The target was a putative prophage protein (Ps3) from Oscillatoriales.

Target sequence: MKSALDVARYFLCRVDREAGDTISGLKLQKLVYYAQAWSLVFRSQPLFDRDIEAWVSGPIVRDVWDQYKAYKYSDIPAPDNFEEEFDEDEIEVLEEVWNAYGELSAKHLAELTQSETPWLNARQGLEPAETSTKIISREDMKSCYAPLVEA

Starting nanobody sequence: EVQVVESGGGLVQPGGSLRLSCAASGFTSNYLFVFMGWYRQAPGNQHERVAIIAKFGKTKYPDSVKGRFTISRDNAKNTGYLQMNSLKSEDTAVYYCATYLLNVYGQLYEYWGQGTQVTVSS

Modelled complex:
Amino acid sequence: MKSALDVARYFLCRVDREAGDTISGLKLQKLVYYAQAWSLVFRSQPLFDRDIEAWVSGPIVRDVWDQYKAYKYSDIPAPDNFEEEFDEDEIEVLEEVWNAYGELSAKHLAELTQSETPWLNARQGLEPAETSTKIISREDMKSCYAPLVEA
Amino acid sequence: EVQVVESGGGLVQPGGSLRLSCAASGFTSNYLFVFMGWYRQAPGNQHERVAIIAKFGKTKYPDSVKGRFTISRDNAKNTGYLQMNSLKSEDTAVYYCATYLLNVYGQLYEYWGQGTQVTVSS
Repeated sequence: MKSALDVARYFLCRVDREAGDTISGLKLQKLVYYAQAWSLVFRSQPLFDRDIEAWVSGPIVRDVWDQYKAYKYSDIPAPDNFEEEFDEDEIEVLEEVWNAYGELSAKHLAELTQSETPWLNARQGLEPAETSTKIISREDMKSCYAPLVEA
Repeated sequence: EVQVVESGGGLVQPGGSLRLSCAASGFTSNYLFVFMGWYRQAPGNQHERVAIIAKFGKTKYPDSVKGRFTISRDNAKNTGYLQMNSLKSEDTAVYYCATYLLNVYGQLYEYWGQGTQVTVSS
């Protein structure tokens, strides 16, 4: 089982820095969220064993927040050393997520997650700006993102 | 625009084998692959799904072809294959490939090829 930080570091290494691309903590969190969501759909297994919280700004993984919060809204650099090896199926999920979401802005990704049932269900009964750490259901993530898996 | 092209059809004797290919191209960013399917249609019949492959090699087959047909996919090339063994005259049909993609907004799109003729005859 990989950690949420391993998944985050995969995406940090995936950013094309030679092309001038950057990544903020908000965008990183959404990519980590979608990686978990699509792993549950495609592999019937999580990528990491950590809960995802329904913050005002969208889904947040606390470990990733704690690691990178000092960067605030600035670019998070690629890690100096990253030796974790994902297996072939895990890489397939990570690359699908990158290809689908990686070019979207942090704001766009946040808005997508805020319009989808997993985050909305975890926020049910809360005011729009109300602080919360309620857990986003893995069942809801699977149900939301698997529209035609059962062809 | 996404294009799907089948190839590998032809004439084969009963008991023989053919391998169909399905090449998909023209993808843009902001989509996820969901599954690929092979379908066939003989004259006077409705489309029959003969194989489905989803992520990580999950497959389904109807009883009519189970054990004789094998679907596979090379994800790097966006190319799918249908290995057809122990062919029977009843397998004679136009075979179509369909690729199913999901955009980031949850909308499913299907893309069909033009079909390739498979004829099983002595």

Every structure and binding outcome here was predicted by computer, and none was measured.

The first design combined N30P and F35V (numbering sequentially along each chain) and was predicted to be strongly deleterious. In the binder's CDR1 loop, Asn30 had made a backbone-to-backbone hydrogen bond with target Asn99, while Phe35 had rested against target Ala151. The variant could not be placed reliably. Proline restricts the backbone and may have disturbed that bond, but neither replacement was tested alone.

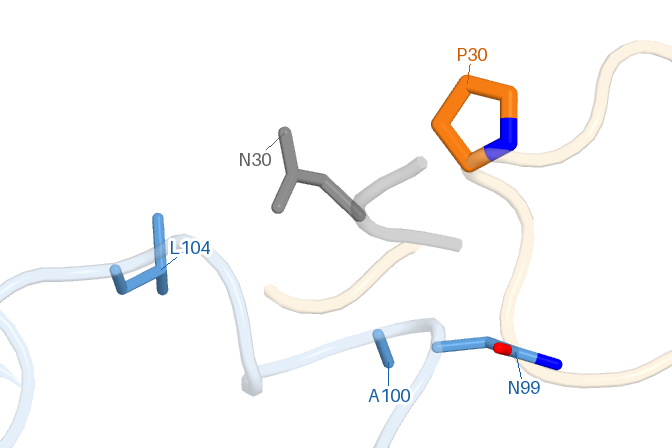
N30P near target Asn99, Ala100 and Leu104, with the old side chain gray, the new one orange and target residues blue. Only one of the repeated predictions is pictured each time, with dashes for its possible hydrogen bonds; the description keeps to bonds found in a majority of the models.

Pairing F33K with V104S was also predicted to be highly deleterious. Binder Phe33 had hydrogen-bonded through its backbone to target Glu96, and Val104, in CDR3, had nestled among target Ala100, Tyr101, Leu104 and Leu112. No dependable complex emerged. A small, polar serine plausibly suited that hydrophobic patch poorly, though the lysine may have contributed.

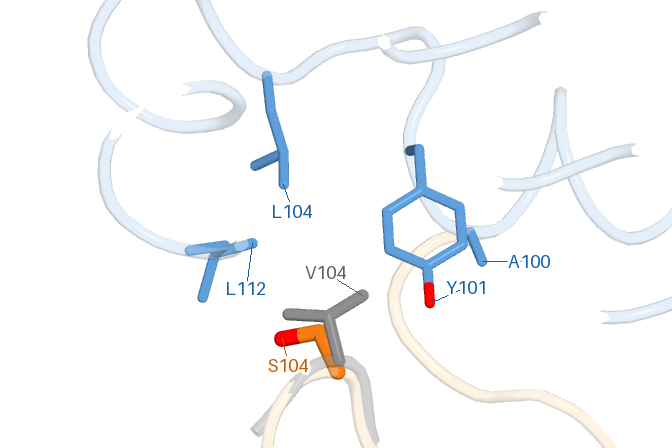
V104S laid onto the parent's pose, beside target Ala100, Tyr101, Leu104 and Leu112.

For F56R, the prediction was severely deleterious. In CDR2, Phe56 had lain against target Phe42, Arg43, Asp89, Glu92 and Val93, and with arginine the binder's position became uncertain. The nearby acids might seem to invite a positive charge, but the ring's packing apparently mattered more.

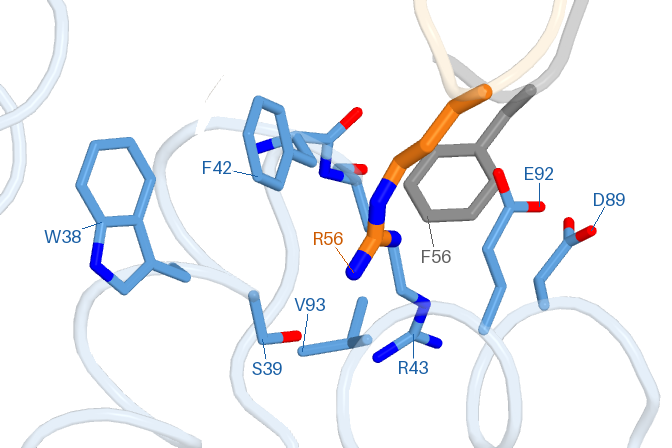
F56R laid onto the parent's pose, near target Phe42, Arg43, Asp89, Glu92 and Val93.

K60Y, also in CDR2, was predicted to be strongly deleterious. Lys60 had made no consistent contact with the target, yet the variant had no clear binding mode. The contacts did not explain this result.

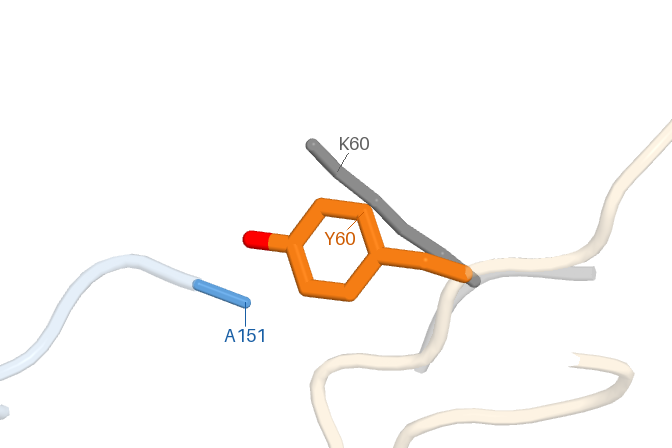
K60Y, shown with target Ala151.

The F56H design came out as highly deleterious in the prediction, with no reliable placement. Histidine kept a ring where phenylalanine had met target Phe42 and Val93, but a smaller, more polar one. Together with the arginine result, this suggested a need for hydrophobic bulk.

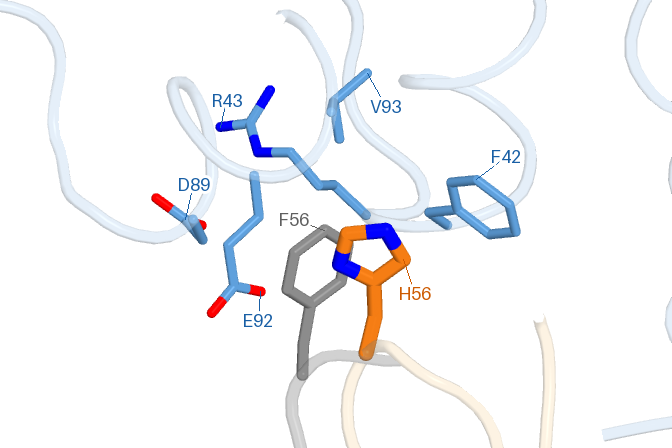
F56H among target Phe42, Arg43, Asp89, Glu92 and Val93.

A large deleterious effect was predicted for F33H. Binder Phe33 had reached target Glu96 through its backbone, which histidine could in principle also do, so that contact did not explain why the modelled complex became uncertain.

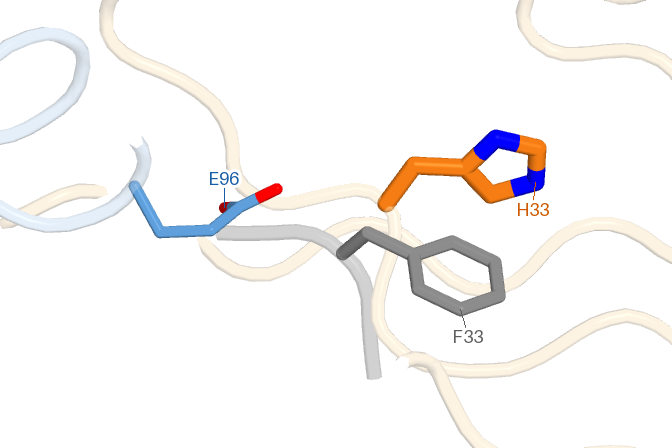
F33H laid onto the parent's pose, next to target Glu96.

Together, L32I and Y100G were predicted to be neutral. In CDR1, Leu32 had touched target Trp38 and Ala100, and isoleucine kept these while adding Phe42 and Tyr101. Binder position 100 made no lasting contact as either tyrosine or glycine, and binder Phe35 lost its contact with target Ala151. Gains and losses may have cancelled, and neither replacement was kept.

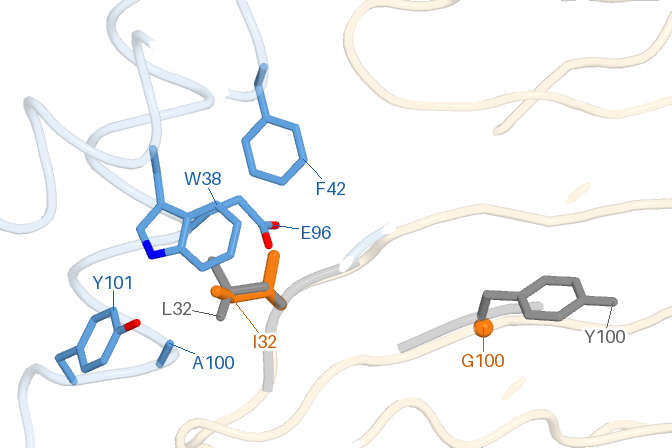
L32I and Y100G, with target Trp38, Phe42, Ala100 and Tyr101.

K55W was predicted to be severely deleterious. Lys55, in CDR2, had formed salt bridges with target Glu92 and Glu96 while leaning on Phe42. The variant had no trustworthy pose, probably because tryptophan removed the complementary charge and added a bulky, rigid ring.

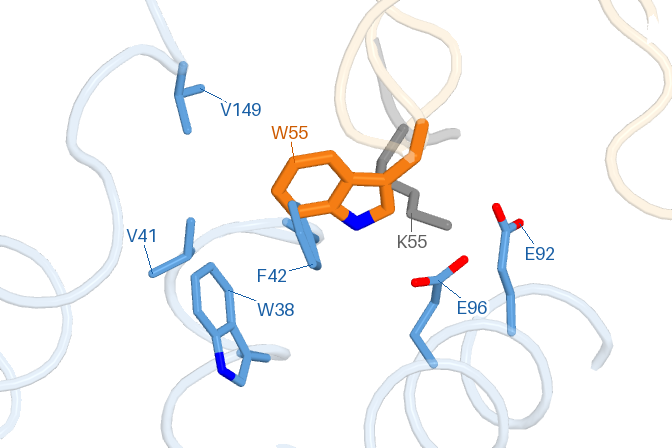
K55W laid onto the parent's pose, near target Phe42, Glu92 and Glu96.

The design carrying Y105S and L108F had a strongly deleterious prediction too. In CDR3, Tyr105 had hydrogen-bonded to target His108 and packed against Leu112, whereas binder Leu108 had only grazed target Leu148. With no reliable structure for the variant, the cost of shrinking one side chain could not be separated from that of enlarging the other.

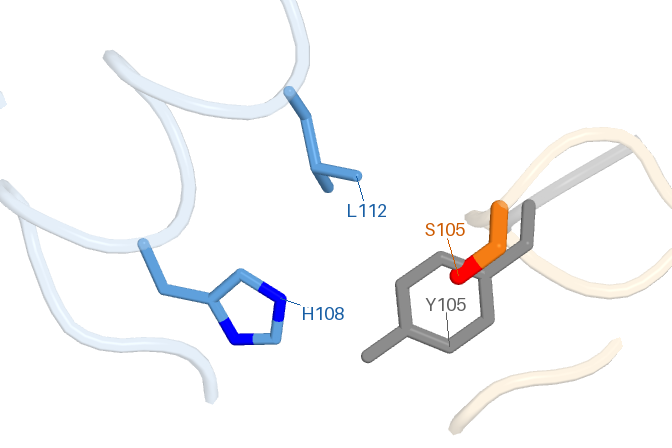
Y105S beside target His108 and Leu112.

N30G was predicted to be beneficial, and this design replaced the start as the parent sequence. Glycine kept the backbone hydrogen bond that asparagine had made with target Asn99, so the side chain was dispensable for that contact. Glycine's conformational freedom may have let the loop sit more comfortably, which would also fit the poor result of the design with proline here.

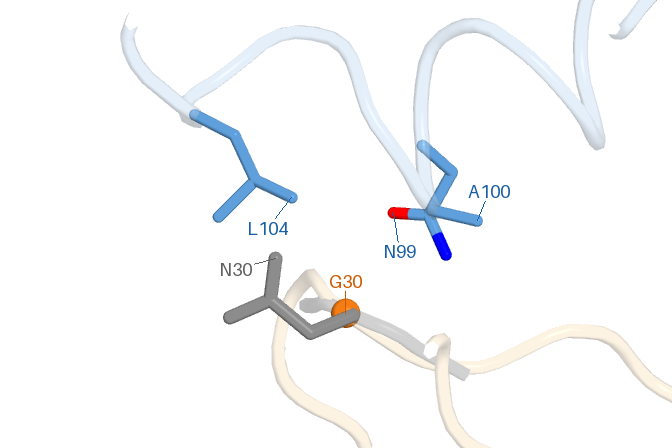
N30G near target Asn99, Ala100 and Leu104.

On that parent sequence, F56R with L102W was predicted to be highly deleterious. Binder Phe56 had contacted target Phe42, Arg43, Asp89 and Glu92, and Leu102, in CDR3, had sat against target Trp38 and Leu148. The variant could not be positioned with confidence. Since F56R had already fared badly alone, this said little about the tryptophan.

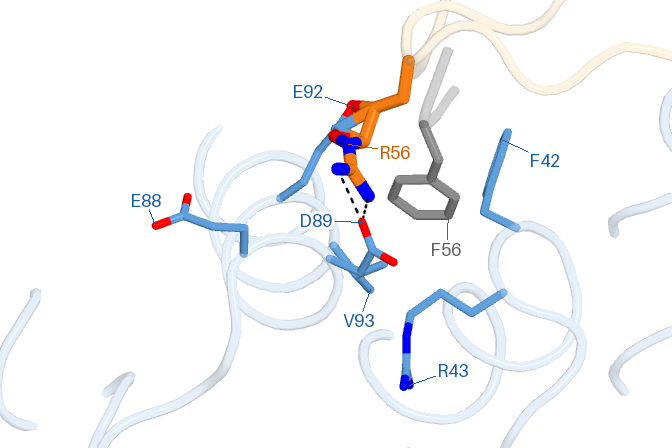
F56R with target Phe42, Arg43, Asp89 and Glu92.

The prediction for G106L was beneficial, and the replacement joined N30G in the parent sequence. Gly106, in CDR3, had merely brushed target Leu148, whereas leucine packed against Glu116, Tyr145 and Leu148. Covering this largely hydrophobic surface seemingly outweighed a lost contact between binder Ile52 and target Ala151.

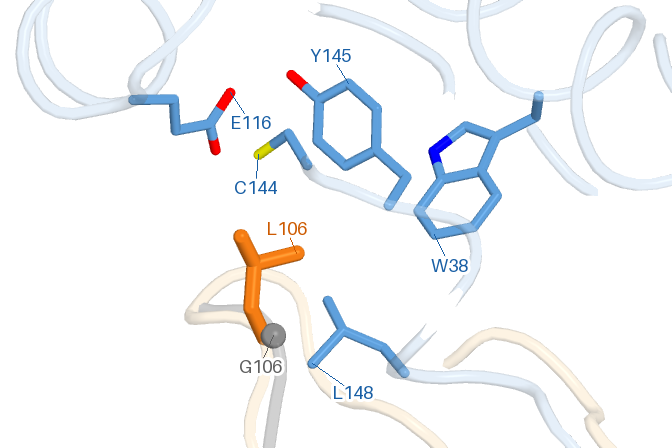
G106L among target Trp38, Glu116, Tyr145 and Leu148.

At the same position, L106W was predicted to be strongly deleterious. Leucine's packing against target Glu116, Tyr145 and Leu148 gave way to an uncertain pose, so leucine stayed. The series suggested a space that glycine left empty, leucine filled and tryptophan overcrowded.

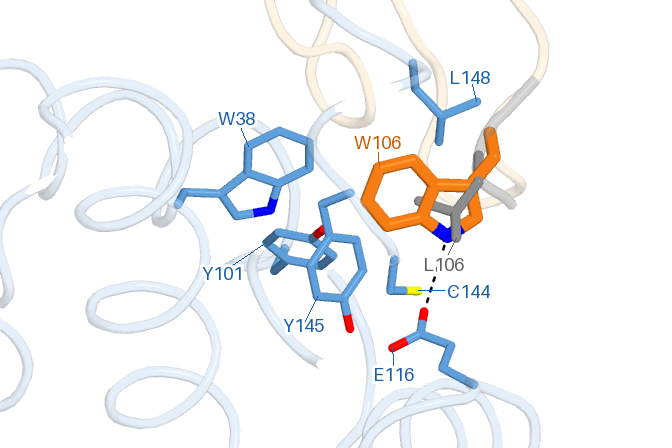
L106W among target Trp38, Tyr101, Glu116, Tyr145 and Leu148.

Combining F33R and F35N was predicted to be beneficial, and both entered the parent sequence. Binder Arg33 kept the backbone hydrogen bond to target Glu96 and added packing and a salt bridge with it. Where Phe35 had touched target Ala151, Asn35 lay against target Val149 and hydrogen-bonded to its backbone. Elsewhere, binder Thr28 gained a backbone hydrogen bond to target Asn99, and binder Leu32 and Val34 met target Phe42. The new polar partners may have seated CDR1 more closely, although neither replacement could be credited alone.

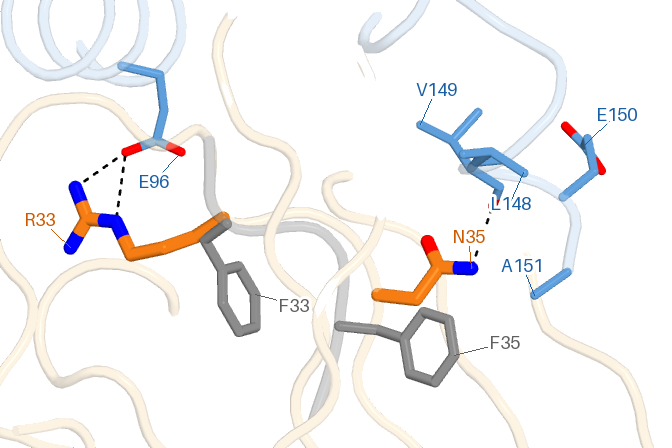
F33R and F35N, with target Glu96, Val149 and Ala151.

For L32Y, a severely deleterious effect was predicted. Binder Leu32 had packed against target Trp38, Phe42 and Ala100. Tyrosine retained these, reached Glu96, Val97 and Tyr101, and hydrogen-bonded to Trp38. However, binder Thr28 and Tyr31 lost their backbone hydrogen bonds to target Asn99. The larger ring had perhaps gained its contacts by displacing the rest of the loop.

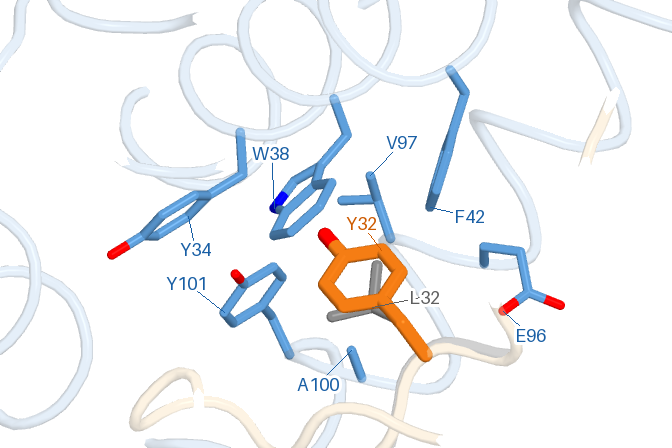
L32Y surrounded by target Trp38, Phe42, Glu96, Val97, Ala100 and Tyr101.

Y105L was predicted to be neutral and was not carried forward. Leucine gave up tyrosine's hydrogen bond to target His108 and only skimmed Leu112, while framework Arg49 of the binder lost its hydrogen bond to the backbone of target Ala151. Those contacts apparently contributed little.

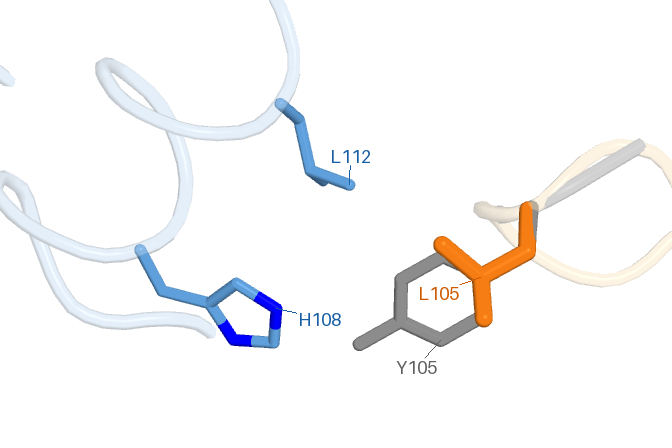
Y105L beside target His108 and Leu112.

The best design of the series carried N30G, F33R, F35N and G106L. Its predicted binding ranked far above that of the start, and its interface was modelled with confidence.

Final sequence: EVQVVESGGGLVQPGGSLRLSCAASGFTSGYLRVNMGWYRQAPGNQHERVAIIAKFGKTKYPDSVKGRFTISRDNAKNTGYLQMNSLKSEDTAVYYCATYLLNVYLQLYEYWGQGTQVTVSS

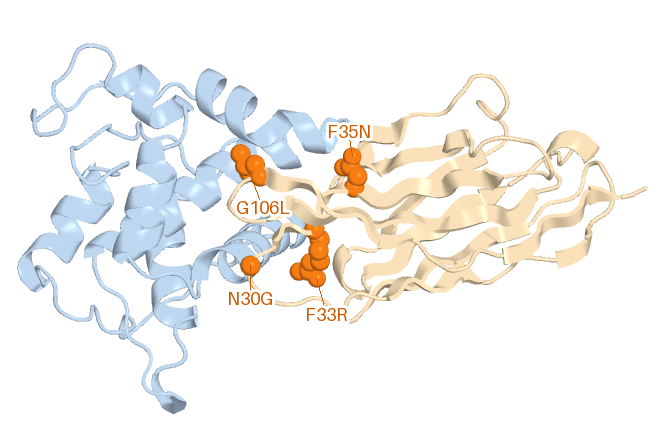
The whole final complex, with the target pale blue, the binder pale orange and side chains that differ from the start as orange spheres.

So what did this target want from a binder? The predictions favored a CDR1 backbone held against target Asn99, with glycine at binder position 30 and a medium aliphatic side chain at 32 facing target Trp38 and Ala100. They favored positive charge toward target Glu92 and Glu96, supplied by binder Lys55 and, for Glu96, by Arg33, which was tested only alongside the polar Asn35 at target Val149. Hydrophobic packing came from binder Phe56 against target Phe42 and Val93, and from Leu102, Val104 and Leu106 in CDR3 across the surface around target Trp38, Tyr101, Tyr145 and Leu148. Binder position 105 accepted either tyrosine or leucine.

The predictions disfavored tyrosine at binder positions 32 and 60, tryptophan at 55 and 106, histidine at 33, and arginine or histidine at 56. Proline at 30 and serine at 104 were also suspect, though seen only in pairs. Overall, they favored side chains that filled the available space and matched the local charge while leaving the loop's backbone hydrogen bonds intact.